# Varying a nanobody against an ASCH/PUA domain protein

Our target is an ASCH/PUA domain-containing protein from Bacilli: MNQRVQFVTLLPIKERYTVTHDLKILPKYFDAVCDGWKPFEVRKNDRNYQVGDLLNLNEWTPDRGYMGGSVTRKVSYVLSNPDYVKEGFVILGLCHPEA

Here is the starting nanobody, numbered sequentially rather than by an antibody scheme: EVQLLESGGGEVQPGGSLRLSCAASGFTFGLSMQSWYRQAPGKQREWVSTILRSGTTDYAESVKGRFTISRDNAKNTLYLQMSSLRAEDTAVYYCAASIPRYNYPGYSRRPYDDYWGQGTLVTVKP

Every structure and ranking I describe is a computer prediction of binding, and none has been measured.

## T50K

We begin with T50K in the binder's CDR2, which ranks far lower than its parent, the starting nanobody. T50 rests against the target's Y66, and with lysine there, the model finds no convincing way to place the binder. A long, charged side chain probably fits poorly against that ring. We keep threonine.

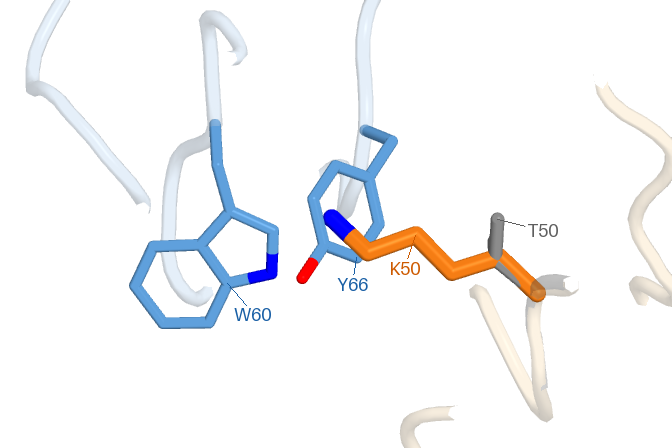
T50K near target W60 and Y66, with the old side chain in gray, the new one in orange and target residues in blue. Here and below, any dashes link polar atoms that lie close in one sampled model; the text follows the consensus of the predictions, so the two can differ.

## L52V/D58Y

Changing two CDR2 residues, L52V/D58Y, also ranks far lower. In the parent, L52 touches the target's D22, N58 and Y66, while D58 forms a salt bridge with target K24 and a hydrogen bond with Y66. The variant has no reliable pose. Either valine's shorter reach or the lost charge could be responsible.

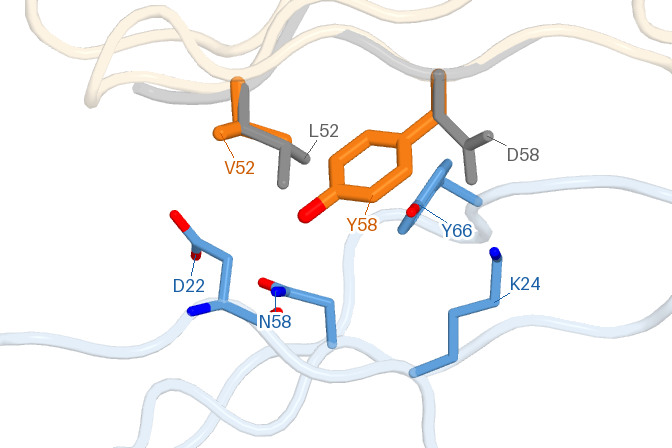
L52V/D58Y laid onto the parent's pose, with target D22, K24, N58 and Y66.

## M33L/G106R

M33L in CDR1, with G106R in CDR3, leaves the ranking about where it was. The binder shifts, and L33 meets the target's G68 where methionine met Y66. G106 only grazed target H96 and E98, and arginine finds no lasting partner. Both positions seem to allow some variation, but the parent stays.

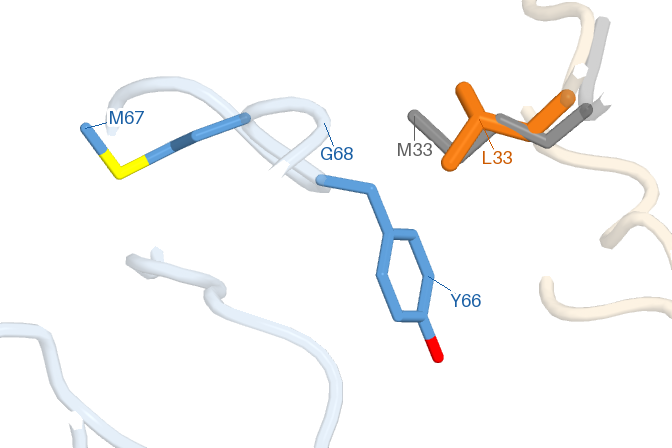
M33L beside target Y66, M67 and G68.

## M33S/T56M

Next comes M33S/T56M, which ranks about level with the parent. Serine gives up the contact with target Y66. In CDR2, methionine still lies against target D22 but lacks threonine's hydrogen bond to it. I infer that neither lost interaction is essential here. Neither change is carried forward.

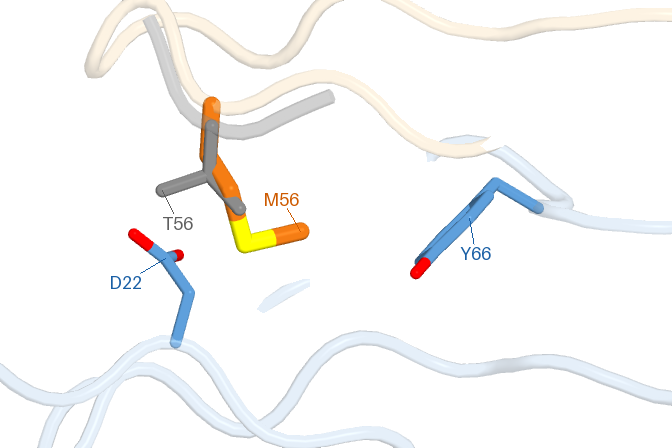
T56M with target D22 and Y66.

## D58E

With D58E, the design ranks lower. Glutamate keeps the negative charge that pairs with target K24, yet the binder's placement becomes uncertain. So charge alone appears insufficient: aspartate, shorter by one methylene, may have just the reach to engage both K24 and Y66 on the target.

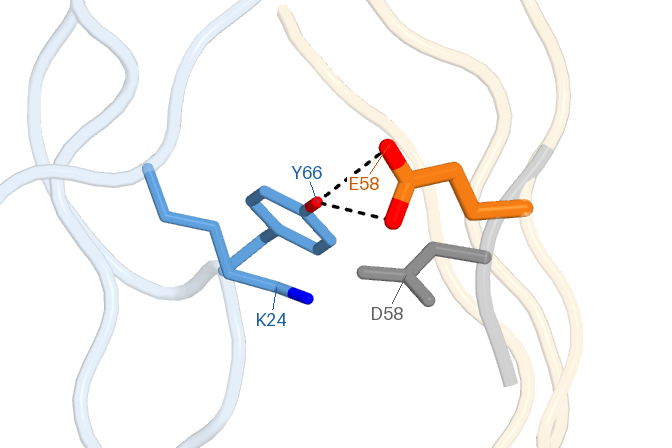
D58E alongside target K24 and Y66.

## D58F

D58F, at the same position, ranks far lower, and no dependable pose emerges. Phenylalanine could in principle stack on target Y66, but it offers neither a hydrogen bond to that residue nor a salt bridge to target K24. Removing the acid seems to cost more than lengthening it.

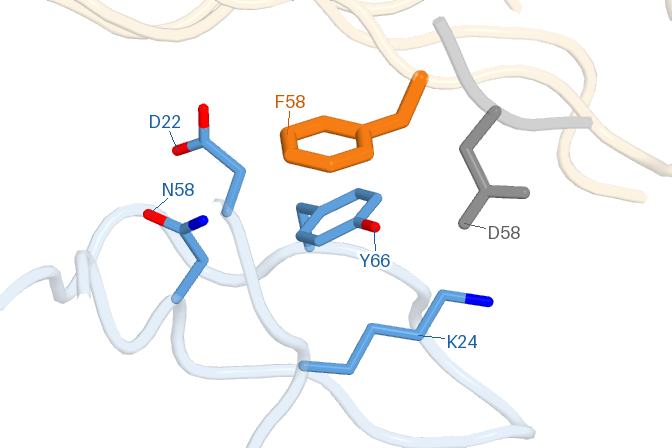
D58F among target D22, K24, N58 and Y66.

## L52I/S54K

The CDR2 pair L52I/S54K lands far lower than the parent, without a trustworthy pose. Isoleucine branches closer to the backbone, which may spoil the fit against target D22, N58 and Y66. Lysine could attract D22, but it replaces a small serine already hydrogen-bonded to it. We cannot separate the two effects.

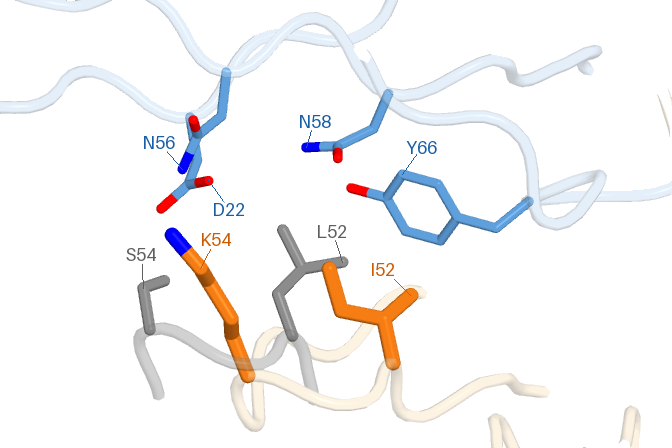
L52I/S54K with target D22, N56, N58 and Y66.

## T50D/G106K

Now take T50D/G106K, which ranks far lower and leaves the complex poorly defined. G106 only skims target H96 and E98, and arginine was tolerated there in another pair, so I suspect T50D. Designs with either charge at binder position 50 have now fared badly, suggesting that its contact with target Y66 prefers a neutral residue.

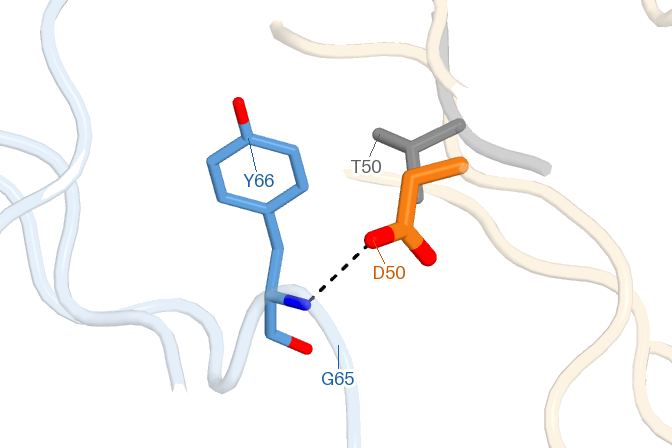
T50D next to target G65 and Y66.

## G106E/S108H

In CDR3, G106E/S108H makes no real difference to the rank. The parent's G106 brushes target H96 and E98, and its S108 brushes V71 and R73; neither replacement holds a contact. The binder moves, and its R110 gains a salt bridge to target E59, but with no net benefit we keep the parent.

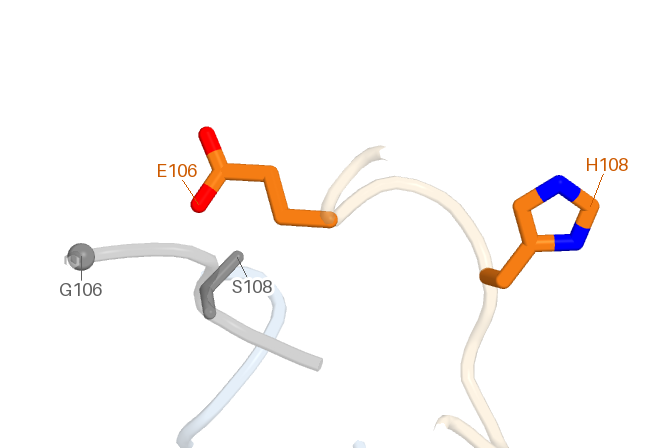
G106E/S108H, with the old binder laid onto the new pose and no target residue near enough to draw.

## L52E/D58Y

Back in CDR2, L52E/D58Y ranks far lower. There is no settled pose to inspect, but the parent suggests two explanations. Glutamate puts a negative charge where leucine touched the target's acidic D22, and tyrosine removes the charge that paired with target K24.

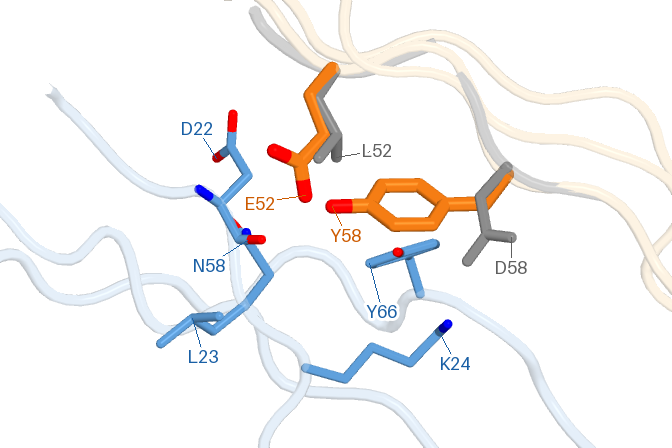
L52E/D58Y overlaid on the parent's pose, with target D22, L23, K24, N58 and Y66.

## Y112N

Y112N, in CDR3, ranks higher and becomes the parent. Tyrosine lay along the target's M67, G68 and G69 loop, hydrogen-bonding to the M67 backbone. Asparagine bonds to the G68 backbone instead, and the pose shifts. Binder G106 and S108 now form backbone-to-backbone hydrogen bonds with target T72 and S70, respectively, while binder Y107 settles against V71. The gain plausibly comes from CDR3 lining up along this target strand.

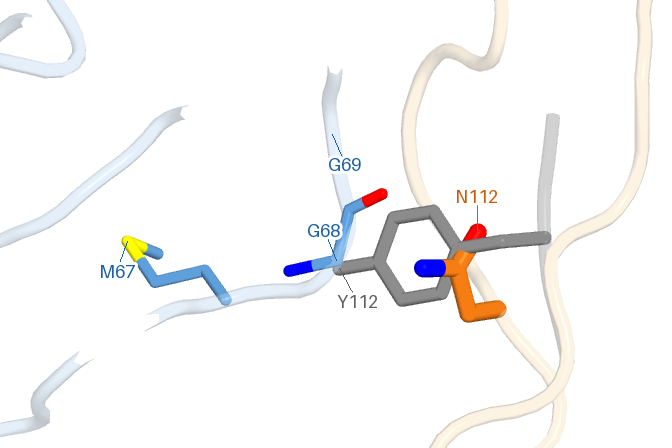
Y112N at target M67, G68 and G69.

## M33F

On this new parent, M33F ranks lower. Phenylalanine keeps the CDR1 contact with target Y66 and adds one with G68, so the contacts alone don't explain the drop. Since leucine and serine were tolerated in earlier pairs, a rigid ring may simply be too bulky. Methionine stays.

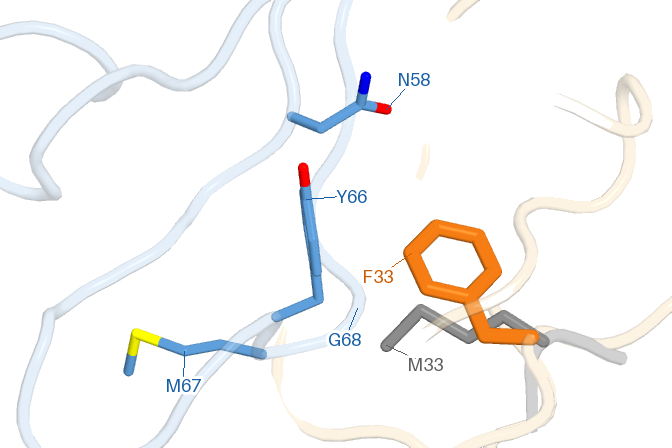
M33F with target N58, Y66, M67 and G68.

## R110Y

R110Y, in CDR3, also moves the design lower. Arginine formed a salt bridge with target E59, whereas tyrosine has no stable partner. The binder repositions and its R109 takes over E59, but residues 106 to 108 lose their hold on target S70, V71 and T72. In this parent, R110 may help keep CDR3 aligned with that strand.

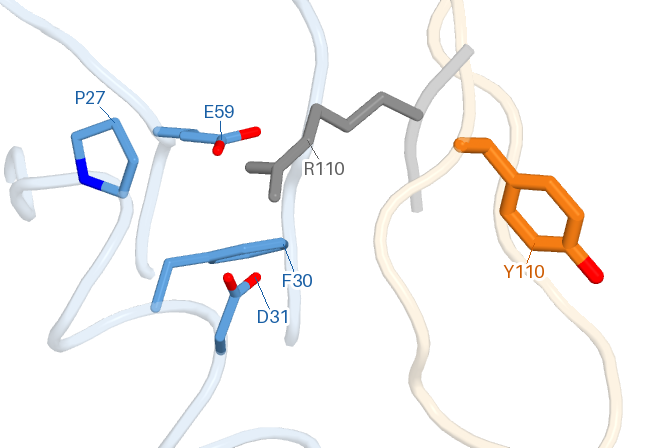
R110Y near target P27, F30, D31 and E59.

## N112H

N112H ranks about the same as the parent. Histidine trades the hydrogen bond to the target's G68 backbone for one to the M67 backbone, and leans on G68. These look like comparable ways of meeting the same loop, and we continue with asparagine.

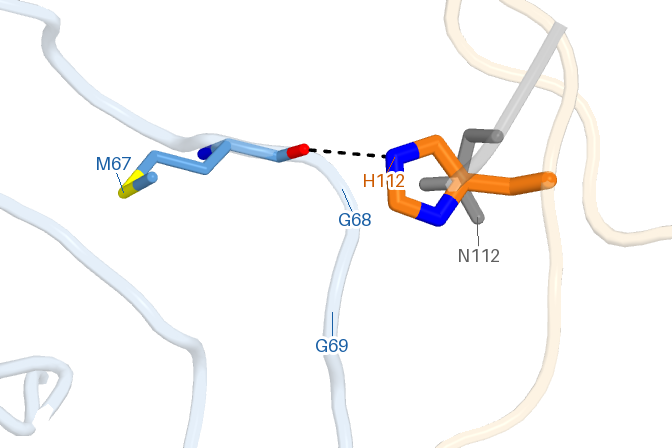
N112H beside target M67, G68 and G69.

## L52H

The single change L52H sends the design far lower. Leucine sits against target D22 and Y66 in this parent, and histidine yields no credible pose. This time position 52 is isolated, and the result suggests that a flat, polar ring cannot stand in for leucine's aliphatic shape.

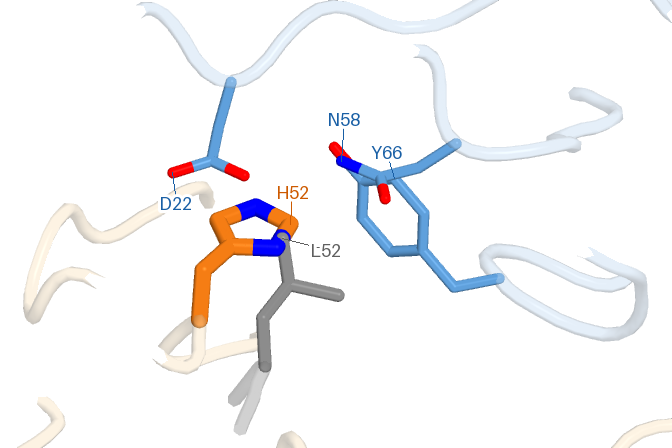
L52H with target D22, N58 and Y66.

## S108Y

With S108Y in CDR3, the design ranks higher, and we adopt it as the parent. Serine and tyrosine make the same backbone-to-backbone hydrogen bond with target S70, so that contact doesn't account for the gain. Tyrosine's preference for extended backbone shapes might steady the pairing, but that is conjecture.

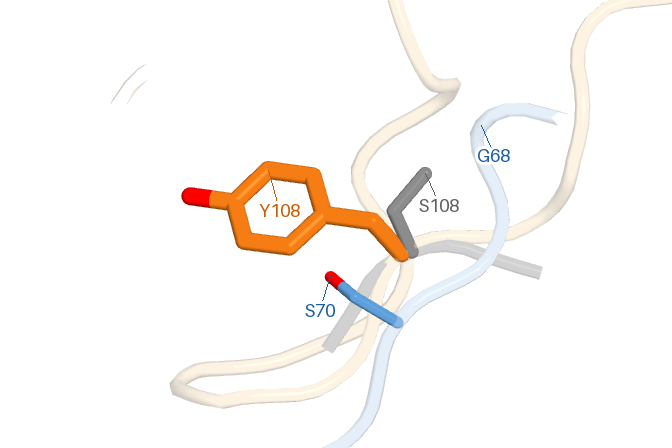
S108Y near target G68 and S70.

## S98T/N112Y

S98T/N112Y, both in CDR3, ranks higher and is carried forward. In the parent, neither S98 nor N112 holds a persistent contact. The restored Y112 covers target M67, G68 and G69, hydrogen-bonding to E59 and the G69 backbone, while T98 just grazes target R64, M67 and G68. Meanwhile, binder M33 leaves target M67, and R110 loses its salt bridge to E59.

Remember that removing this tyrosine helped earlier. Its value may depend on having Y108 or T98 alongside it, though we can't credit either change in this pair alone.

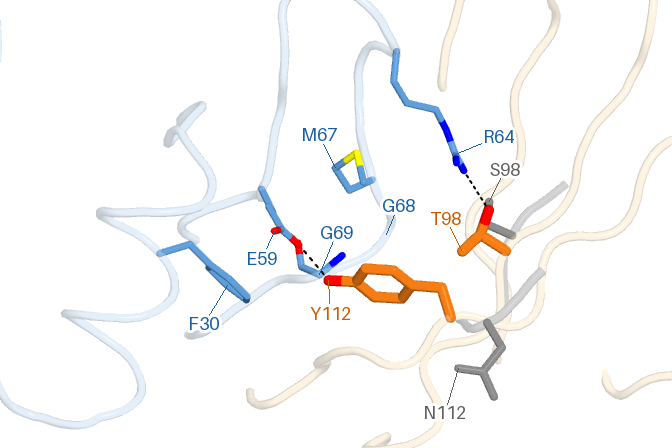
S98T/N112Y among target F30, E59, R64, M67, G68 and G69.

## D58Y

On its own, D58Y ranks far lower than the parent, with no clear placement of the binder. We saw it earlier only alongside changes at position 52, and here it is damaging by itself. As with phenylalanine, a ring apparently cannot replace the small acid that links target K24 and Y66.

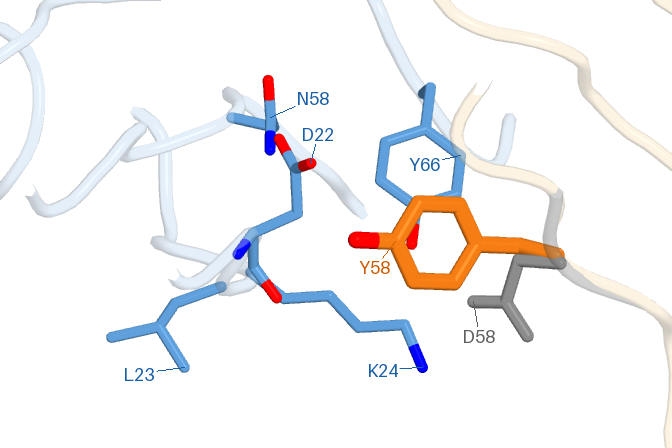
D58Y laid onto the parent's pose, with target D22, L23, K24, N58 and Y66.

## R109Y/D114R

The CDR3 combination R109Y/D114R comes out far lower. R109 lay against F30 and C34 on the target's helix and formed salt bridges with D31 and D35; tyrosine retains only C34. D114 paired with target R64, whereas arginine bonds to the target's Y66 backbone.

As the pose shifts, binder W47 gains a contact with target W60, and Y107 moves from target C34 to E98. Binder L52 loses target N58, and Y108 loses its backbone bond to S70. The broken charge pairs are a likely cause, though the changes aren't tested separately.

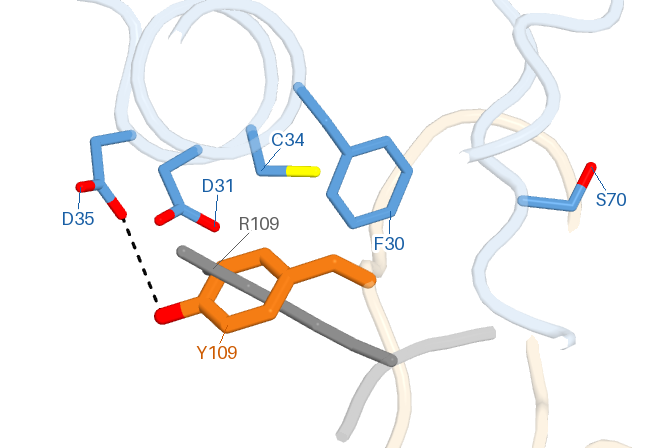
R109Y with target F30, D31, C34, D35 and S70.

## S98T/S108Y and what the target favors

The best design overall comes from the S98T/N112Y step. Because position 112 returns to tyrosine, it differs from the start only by S98T/S108Y, yet it ranks far higher and has a confidently predicted interface.

Here is its sequence: EVQLLESGGGEVQPGGSLRLSCAASGFTFGLSMQSWYRQAPGKQREWVSTILRSGTTDYAESVKGRFTISRDNAKNTLYLQMSSLRAEDTAVYYCAATIPRYNYPGYYRRPYDDYWGQGTLVTVKP

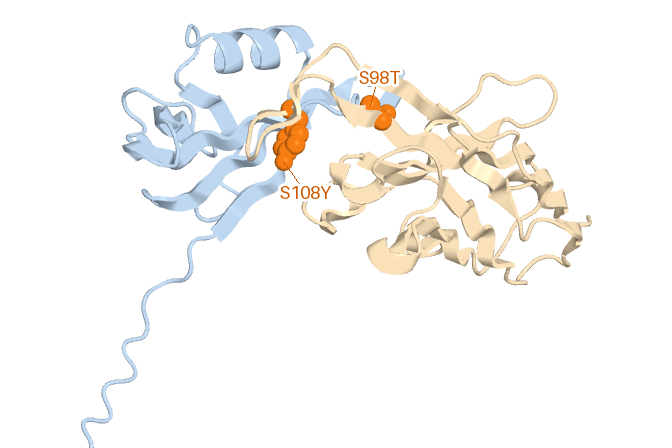
The final complex, with the target in pale blue, the binder in pale orange and side chains that differ from the start as orange spheres.

So what should you take away? Around the target's Y66, D22 and K24, the predictions favor a closely fitted CDR2: a small, neutral threonine at 50, leucine at 52 and aspartate at 58. Binder S54 and T56 offer hydroxyls to D22, although the bond from 56 appears dispensable. Framework Y37 and W47 meet the target's R64 to Y66 stretch.

In CDR3, they favor a backbone that pairs with target S70 and T72, with tyrosine at 108. Alongside T98, tyrosine at 112 suits the target's M67 to G69 loop. Complementary charges complete the modelled interface, with binder R109 and R110 facing the acidic helix and D114 facing target R64.

The predictions argue against a charge at binder position 50, histidine at 52, a longer or aromatic residue at 58 and phenylalanine at 33. They also disfavor giving up the charged CDR3 residues, since both designs that did so lost backbone pairing with the target's strand.